# Shaping a nanobody against a DUF402 protein

The target, a DUF402 domain-containing protein from Halonatronomonas betaini: MKTGLYKWGDYDFQYNFELIDVFKIVPNGVLCLTSALAYYDLTTYNPWQYEIAIERSKKVTLADYPPIKLVYFSSKQLELGIIEVDIDGHTVRIYDLEKTICDCVRYRNKIGIDIVKEGIKEYLKRKDKDLNKLMKYAEVCRVQKIIKEYLEVLI

The starting nanobody: QVQLQESGGGLVQAGGSLRLSCAASGSISSFHRLDWDRQAPGKQRELVATIKGGFFIRYADSVKGRFTISRDNAKNTVYLQMNSLKPEDTAVYYCNAQSGGRSGDRKEYWGQGTQVTVSS

Co-folded model of the target and the binder:
């Protein structure tokens, strides 16, 4: 495992190896929450951990590096909205736009209400937003009322 | 107030390498997005490489495997290492950075650009 982020001359080049290593440690995990917001350019917050969703019953032994924060979802919430994207030539499992918003709303008290409000505001500016999909996912995630409240204030 | 200044451009033969630098007048650790763009004569400006959220790096398909974006927060500098250069890489290269504003607006900063010319 390369840790060149903390070594001379290889500083930022090791980000790509970090993400590979994250999914070696958590192979069935899904990138979520503020890490997914950052990927979609929905936040000005710079997350310092890779937030990875896993099934509630699973156990994973983490290394000291790369910095991973495990987030435990029920099977139903874990499976909803998973997509694969290319990040610097590597396939990464991540939640889509709408599921990312729903998860952030659900975890608003842990990640910060200001981050969630910014995420929704930026999401609404996107041309590829799908509000029907958002509300369908919000029902599954049981955050429909809260999302409606945020939308009424922001719209 | 953040100013961006590119350097490191020039004339290079095909197959050669250049390293572009973008020095910021303030801390780059506060930027959630750092980009290198380029504009060739008569063409639209295009995204070449980006760092989002401090660790999501993406490249245009035309430069994957040849170009590397990086940052040094201690020097407040963004880099673009360009290897195996081709004549079609000839362009003005621009550094771009984005941060959040106090009112929730995003702020965008551009450098003046540096010319890269690749001769065959």
């Amino acid at each position: 495992m390369k840790t060149g982020l903390y070594k001379w001359g290889d500083y930022d080049f090791q980000y790509n190896f970090e993400l590979i290593d994250v999914f070696k440690i958590v192979p069935n995990g899904v990138l979520c929450l503020t890490s997914a917001l950052a990927y979609y350019d929905l936040t000005t917050y710079n997350p310092w951990q890779y937030e990875i969703a896993i099934e509630r019953s699973k156990k994973v032994t983490l290394a000291d590096y790369p910095p991973i924060k495990l987030v435990y979802f029920s099977s139903k919430q874990l499976e909803l909205g998973i997509i694969e994207v290319d990040i610097d030539g590597h396939t990464v499992r991540i939640y889509d736009l709408e599921k990312t918003i729903c998860d952030c709303v659900r975890y608003r008290n842990k990640i910060g209400i200001d981050i969630v409000k910014e995420g929704i505001k930026e999401y609404l500016k996107r041309k590829d937003k799908d509000l029907n999909k958002l509300m369908k996912y919000a029902e599954v995630c049981r955050v429909q009322k809260i999302i409606k409240e945020y939308l009424e204030v922001l719209i | 107030q953040v100013q961006l200044q590119e350097s490191g451009g020039g004339l290079v033969q095909a197959g050669g390498s250049l390293r572009l630098s973008c020095a910021a007048s303030g801390s780059i650790s506060s930027f959630h997005r750092l980009d290198w763009d380029r504009q060739a004569p008569g063409k639209q400006r295009e995204l070449v490489a980006t760092i989002k959220g401090g660790f999501f790096i993406r490249y245009a398909d035309s430069v994957k495997g040849r170009f590397t974006i990086s940052r040094d927060n201690a020097k407040n500098t963004v880099y673009l290492q360009m290897n195996s250069l081709k004549p079609e890489d000839t362009a003005v290269y621009y550094c771009n950075a984005q941060s959040g504003g106090r009112s929730g607006d995003r702020k965008e900063y551009w450098g003046q650009g540096t010319q890269v010319t690749v001769s065959s």

The site centers on a target loop running from Asp41 to Gln49, flanked by helices bearing Tyr39 and Glu122. Initially, the binder's CDR1 lies along this loop, CDR2 covers Tyr39 and Pro47, and CDR3 reaches Asp41 and Glu122. Numbering is sequential along each chain, not an antibody scheme.

All structures and outcomes here are computed predictions, not laboratory measurements.

## S29T, G53T and G54W

Problem: Hypothetically, would these substitutions make the starting binder worse or better?

Solution: Worse, as predicted, with no reliable pose. Binder Gly53 and Gly54 graze target Asn46, and Ser29's backbone hydrogen-bonds to it. Added bulk may crowd this spot, though no single substitution can be blamed.

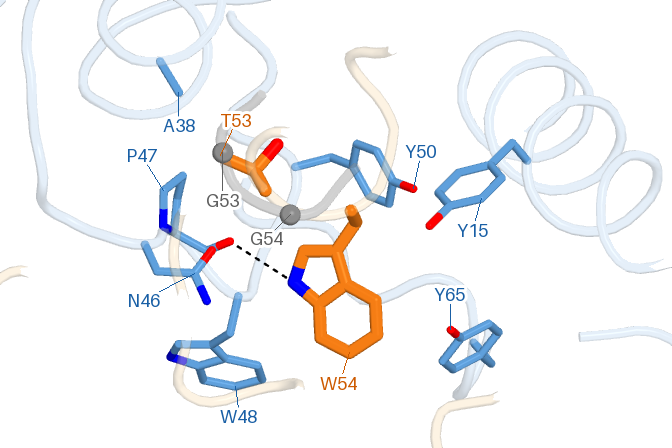
G53T and G54W near target Asn46 and Pro47, with old side chains gray, new ones orange and target residues blue. In every panel, a dashed line is a polar contact in that particular model; the discussion ignores those that don't recur across predictions.

## G54Y, R58I and G100K

Problem: Is predicted binding preserved, improved or reduced following these substitutions?

Solution: Greatly improved, and all three carry forward. In a shifted pose, binder Tyr54 packs against target Asn46 and Trp48, and Lys100 against Thr44, where the glycines made only glancing contact. Binder Ile58 merely brushes target Gln14. The ring and long lysine chain plausibly fill empty space.

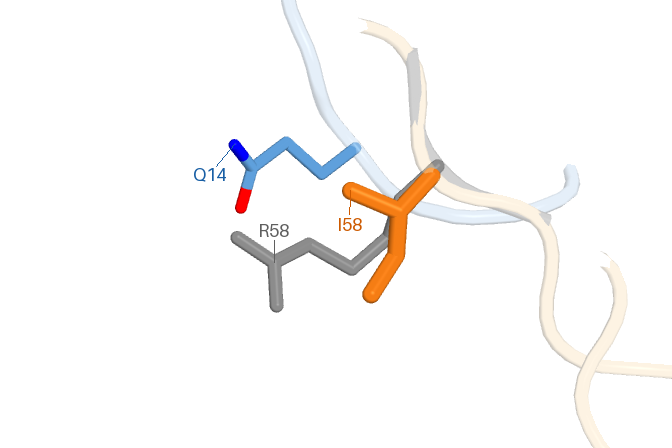
R58I beside target Gln14, with the old binder overlaid on the new pose.

## S30D and H32Y

Problem: Keep or toss, for predicted binding?

Solution: Either; it is about unchanged, so the best design so far stands. Binder Tyr32 rests on target Thr44 as histidine did, and Asp30 skims Asn46. Binder Lys52 gains a salt bridge to target Asp41, while Arg106 trades its bonds there for a bridge to Glu118, perhaps an even exchange.

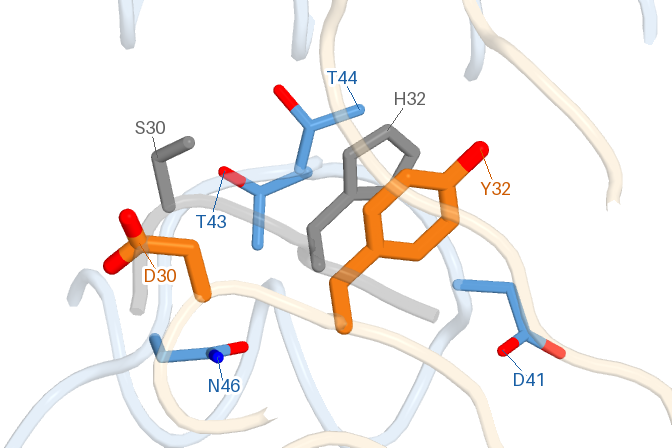
H32Y and S30D near target Thr44 and Asn46.

## S30D, H32Y and S99A

Problem: Would this trio make the modelled binding worse or better?

Solution: Better, and all three are kept. Only S99A separates this candidate from the previous one, yet binder residue 99 makes no steady contact, so its effect is presumably indirect. The same new salt bridges form, and binder Arg106 now retains its hydrogen bond to target Asp41's backbone.

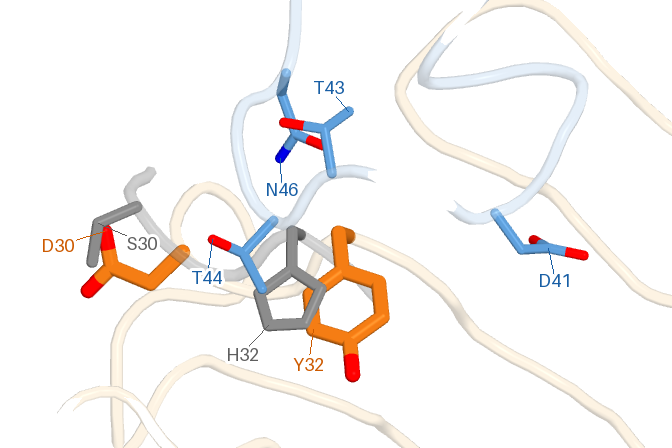
H32Y and S30D beside target Asp41, Thr44 and Asn46.

## F31Y, Y32F and I58Q

Problem: Do these substitutions preserve, improve or reduce predicted binding?

Solution: It is roughly preserved, and none is adopted. Binder residue 31 bonds to target Asn46 through its backbone, which tyrosine also supplies. Binder Phe32 still meets target Thr44, suggesting the hydroxyl is dispensable, and Gln58 only grazes Tyr39.

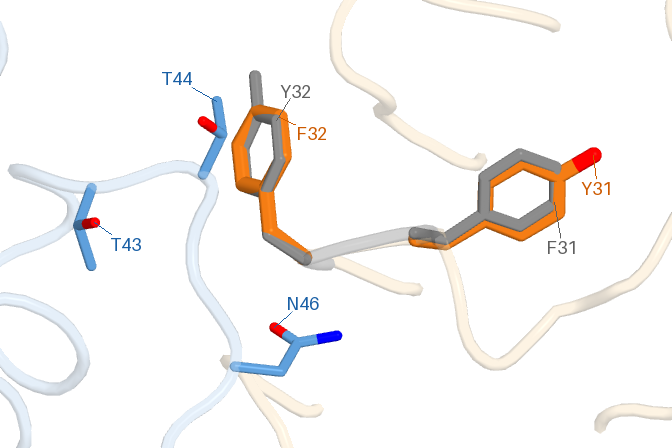
Y32F and F31Y near target Thr44 and Asn46.

## S29N, K52R and K100S

Problem: Keep or toss these three?

Solution: Toss; predicted binding worsens. Binder Arg52 keeps lysine's hydrogen bond to target Tyr39's backbone but loses the Asp41 salt bridge. The binder's Phe31 also releases target Asn46, and Arg106 switches a bridge from Glu118 to Asp41. Binder Ser100 still meets target Thr44, and gains such as Asn29's hydrogen bond to Asp10 apparently cannot compensate.

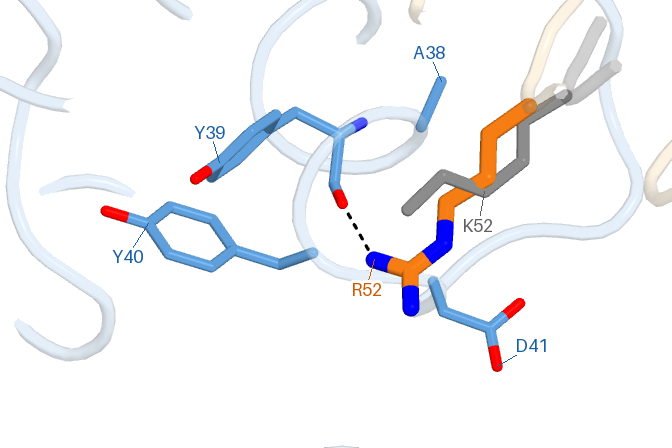
K52R beside target Tyr39 and Asp41.

## S29G, F31Y and Y54R

Problem: Hypothetically, would the binder fare worse or better with these?

Solution: Worse, by prediction. Binder Arg54 abandons tyrosine's packing on target Asn46 and Trp48 and only brushes Tyr15 and Pro47. Contacts at binder positions 29 and 31 are unchanged, so losing the flat ring is the likeliest cause.

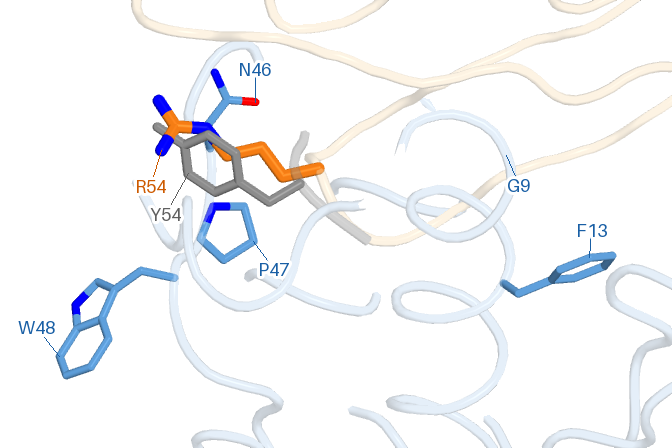
Y54R near target Asn46, Pro47 and Trp48.

## F55I and F56R

Problem: Is computed binding preserved, improved or reduced?

Solution: Sharply reduced, with no dependable pose. Binder Phe55 had covered target Pro47 through Tyr50, and Phe56 sat among Leu31, Ala38, Tyr39 and Ile87. Shrinking one residue and charging the other probably spoils this largely hydrophobic contact.

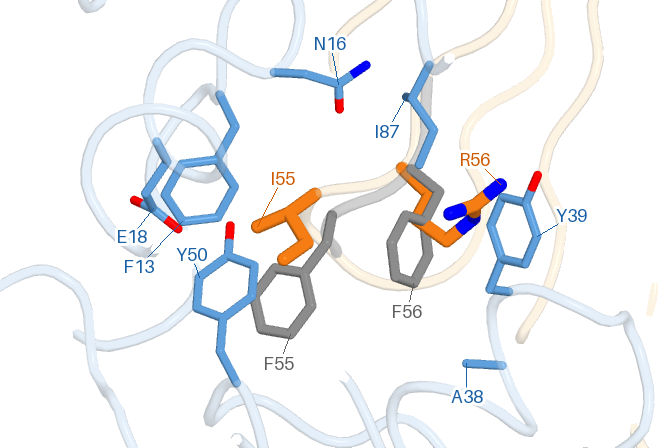
F55I and F56R near target Tyr39, Tyr50 and Ile87, overlaid on the earlier pose.

## D30G and R106I

Problem: Binding-wise, is this pair one to keep or toss?

Solution: Toss; predicted binding falls steeply and the pose becomes uncertain. Binder Asp30 hardly touched the target, whereas Arg106 bridged target Glu118 and Glu122 and bonded to Asp41's backbone. Isoleucine's side chain can do neither, making it the stronger suspect.

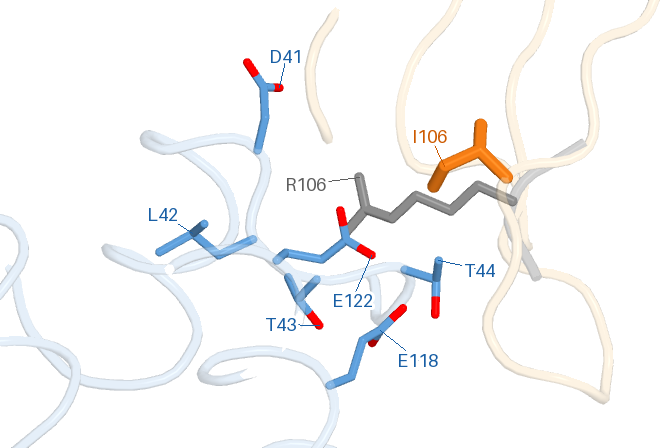
R106I near target Asp41, Glu118 and Glu122, overlaid on the earlier pose.

## K52H, F55R and F56E

Problem: Would these substitutions leave predicted binding worse or better?

Solution: Much worse, without a trustworthy pose. Histidine, shorter and mostly neutral, is unlikely to reproduce binder Lys52's bridge to target Asp41. Both phenylalanines also give way to charges that seem ill suited to the hydrophobic patch.

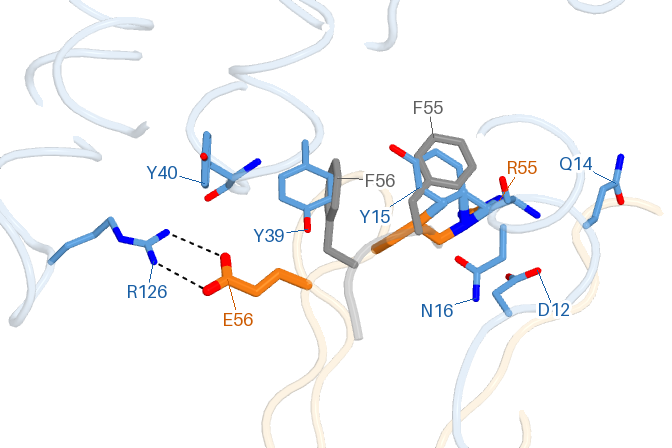
F55R and F56E with target Tyr15, Asn16 and Tyr39.

## I28V and F56I

Problem: Following this pair, is predicted binding preserved, improved or reduced?

Solution: Greatly improved, and both carry forward. Binder Val28 makes no steady contact, and Ile56 keeps only target Tyr39 among phenylalanine's partners. But the pose shifts: binder Phe55 reaches target Ser35, and Ile57 packs on Asp88 and forms a backbone-to-backbone hydrogen bond with it. A smaller hydrophobic residue may let CDR2 settle more snugly.

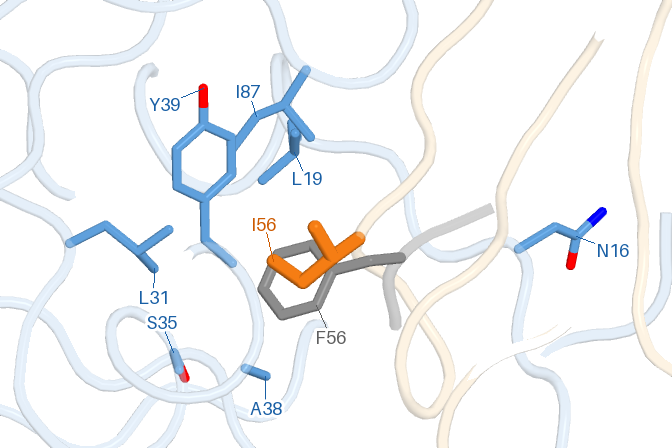
F56I among target Leu31, Ala38, Tyr39 and Ile87.

## Y32Q, K52H and K100Y

Problem: Going by the prediction, keep or toss?

Solution: Toss; modelled binding is far weaker, and no convincing pose emerges. Binder Tyr32 and Lys100 both lay against target Thr44, while Lys52 held Tyr39 and Asp41. Removing two positive charges near that aspartate could contribute, but the effects cannot be separated.

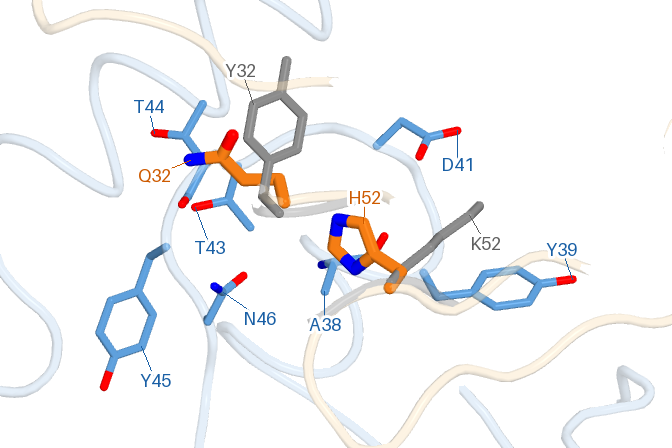
K52H and Y32Q near target Tyr39, Asp41 and Thr44, overlaid on the earlier pose.

## Y32H and F55I

Problem: Hypothetically, do these make a worse binder or a better one?

Solution: Far worse, as computed. Binder His32 still meets target Thr44. Binder Ile55 gains Trp48 and a backbone hydrogen bond to Tyr50 on the target but loses Ser35 and Gln49. As the pose moves, binder Ile57 leaves target Asp88 and framework Lys64 loses its bridge to Asp86. The phenyl ring may position this whole edge.

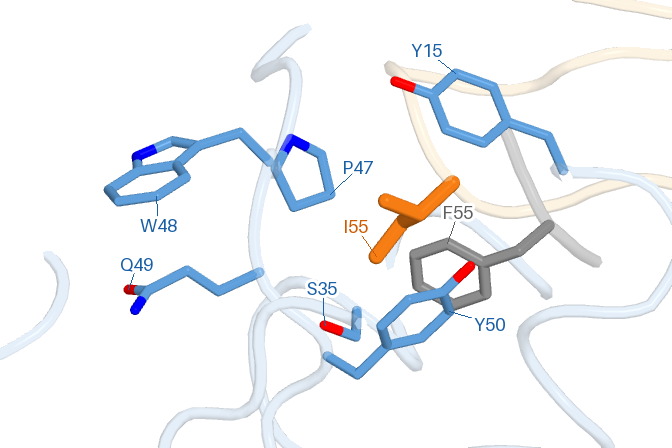
F55I near target Ser35, Pro47 and Tyr50.

## Y32T, Y54R and R106Y

Problem: Is binding expected to be preserved, improved or reduced?

Solution: Heavily reduced, with no credible pose. The binder gives up rings that lay on target Thr44 and Trp48, plus the charge that paired with Glu118 and Glu122. Any of these losses could matter.

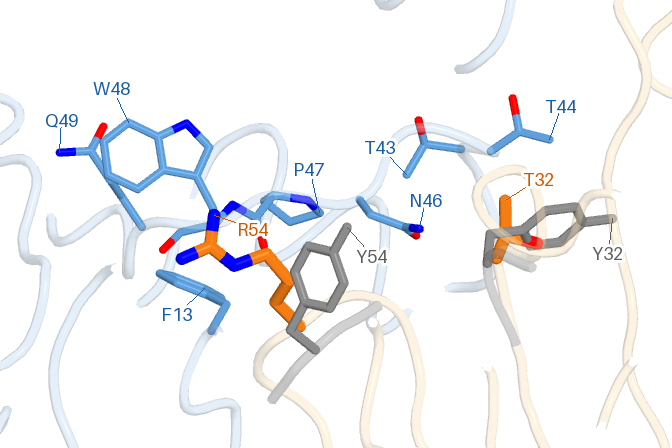
Y54R and Y32T near target Thr44, Asn46 and Trp48, overlaid on the earlier pose.

## Y54I and I58S

Problem: Keep or toss this pair?

Solution: Toss; predicted binding worsens greatly. Binder Ile54 just grazes target Pro47 instead of covering Asn46 and Trp48. Binder Ser58 loses the packing that Ile58 has by now made on target Tyr39. Hydrophobicity alone seems insufficient at position 54, although both substitutions shed contact.

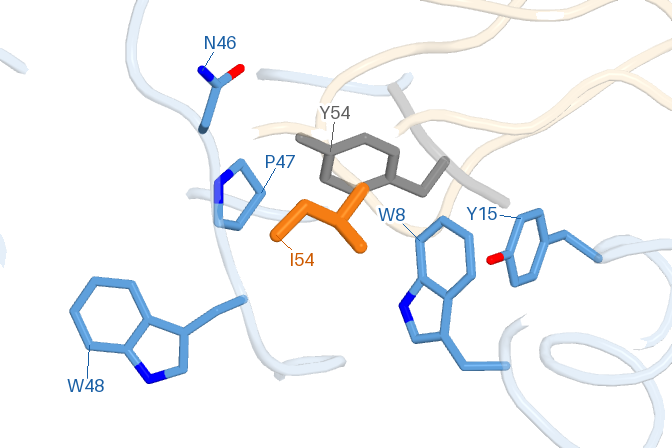
Y54I near target Asn46, Pro47 and Trp48.

## K52R and F55L

Problem: Would these conservative substitutions make predicted binding worse or better?

Solution: Worse. Binder Arg52 again lacks the bridge to target Asp41. Binder Leu55 picks up target Phe17, Trp48 and a backbone hydrogen bond to Tyr50, but leaves Ser35 and Pro47. Matching charge or hydrophobicity apparently does not replace matching shape.

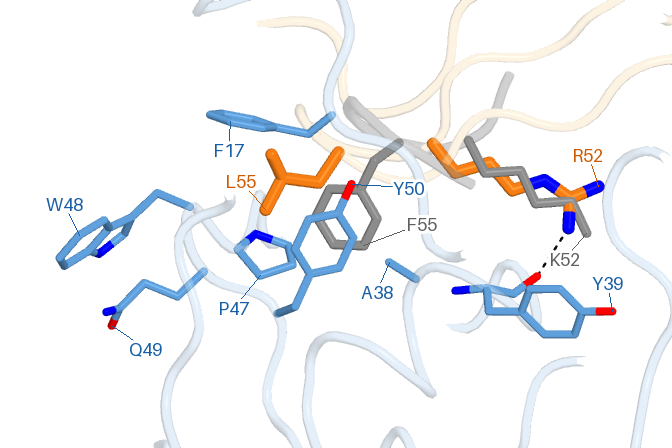
F55L and K52R near target Tyr39, Pro47 and Tyr50.

## R33V and R106K

Problem: Do these leave modelled binding preserved, improved or reduced?

Solution: Greatly reduced, and the pose is unreliable. Valine cannot form binder Arg33's salt bridge to target Asp41. Lysine keeps Arg106's charge but lacks the broad guanidinium group that may help it span target Glu118 and Glu122. Neither substitution is isolated.

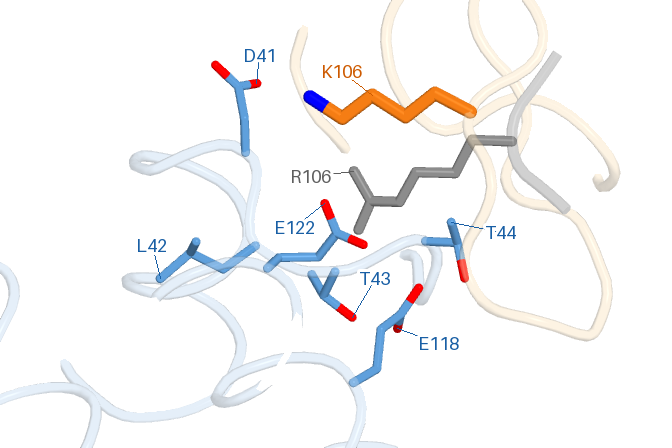
R106K near target Asp41, Glu118 and Glu122, overlaid on the earlier pose.

## What this target wants

The best design overall is the candidate that adds I28V and F56I, and it also carries S30D, H32Y, G54Y, R58I, S99A and G100K. Its interface is modelled confidently, and its predicted binding is far better than the starting nanobody's.

Its sequence: QVQLQESGGGLVQAGGSLRLSCAASGSVSDFYRLDWDRQAPGKQRELVATIKGYFIIIYADSVKGRFTISRDNAKNTVYLQMNSLKPEDTAVYYCNAQAKGRSGDRKEYWGQGTQVTVSS

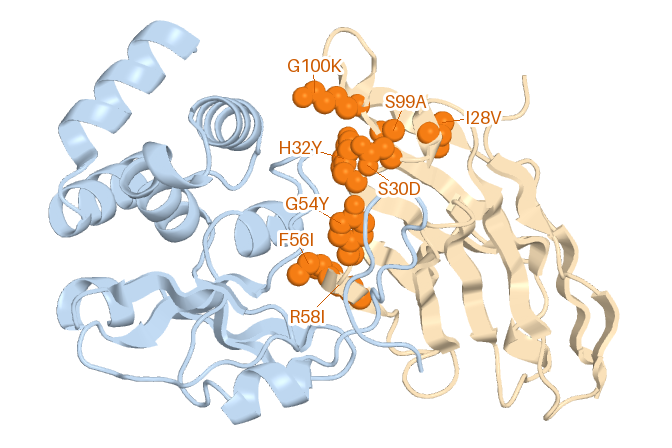
The final complex, target pale blue and binder pale orange, with side chains that differ from the start as orange spheres.

The predictions favor positive binder residues facing the target's acids: Arg33 and Lys52 at Asp41, Arg106 at Glu118 and Glu122, and Lys64 at Asp86. They favor the binder's Tyr54 over target Asn46 and Trp48, Phe55 over Pro47 and Tyr50, and compact hydrophobic Ile56 and Ile58 against Tyr39. A ring at binder position 32 and Lys100 cover target Thr44, while the backbones of binder residues 31 and 57 bond to target Asn46 and Asp88.

Since substitutions came in groups, individual roles remain inferences. Still, the predictions argue against charges at binder positions 54 to 56, aliphatic replacements for Tyr54 or Phe55, and replacing Lys52 or Arg106, even with another basic residue.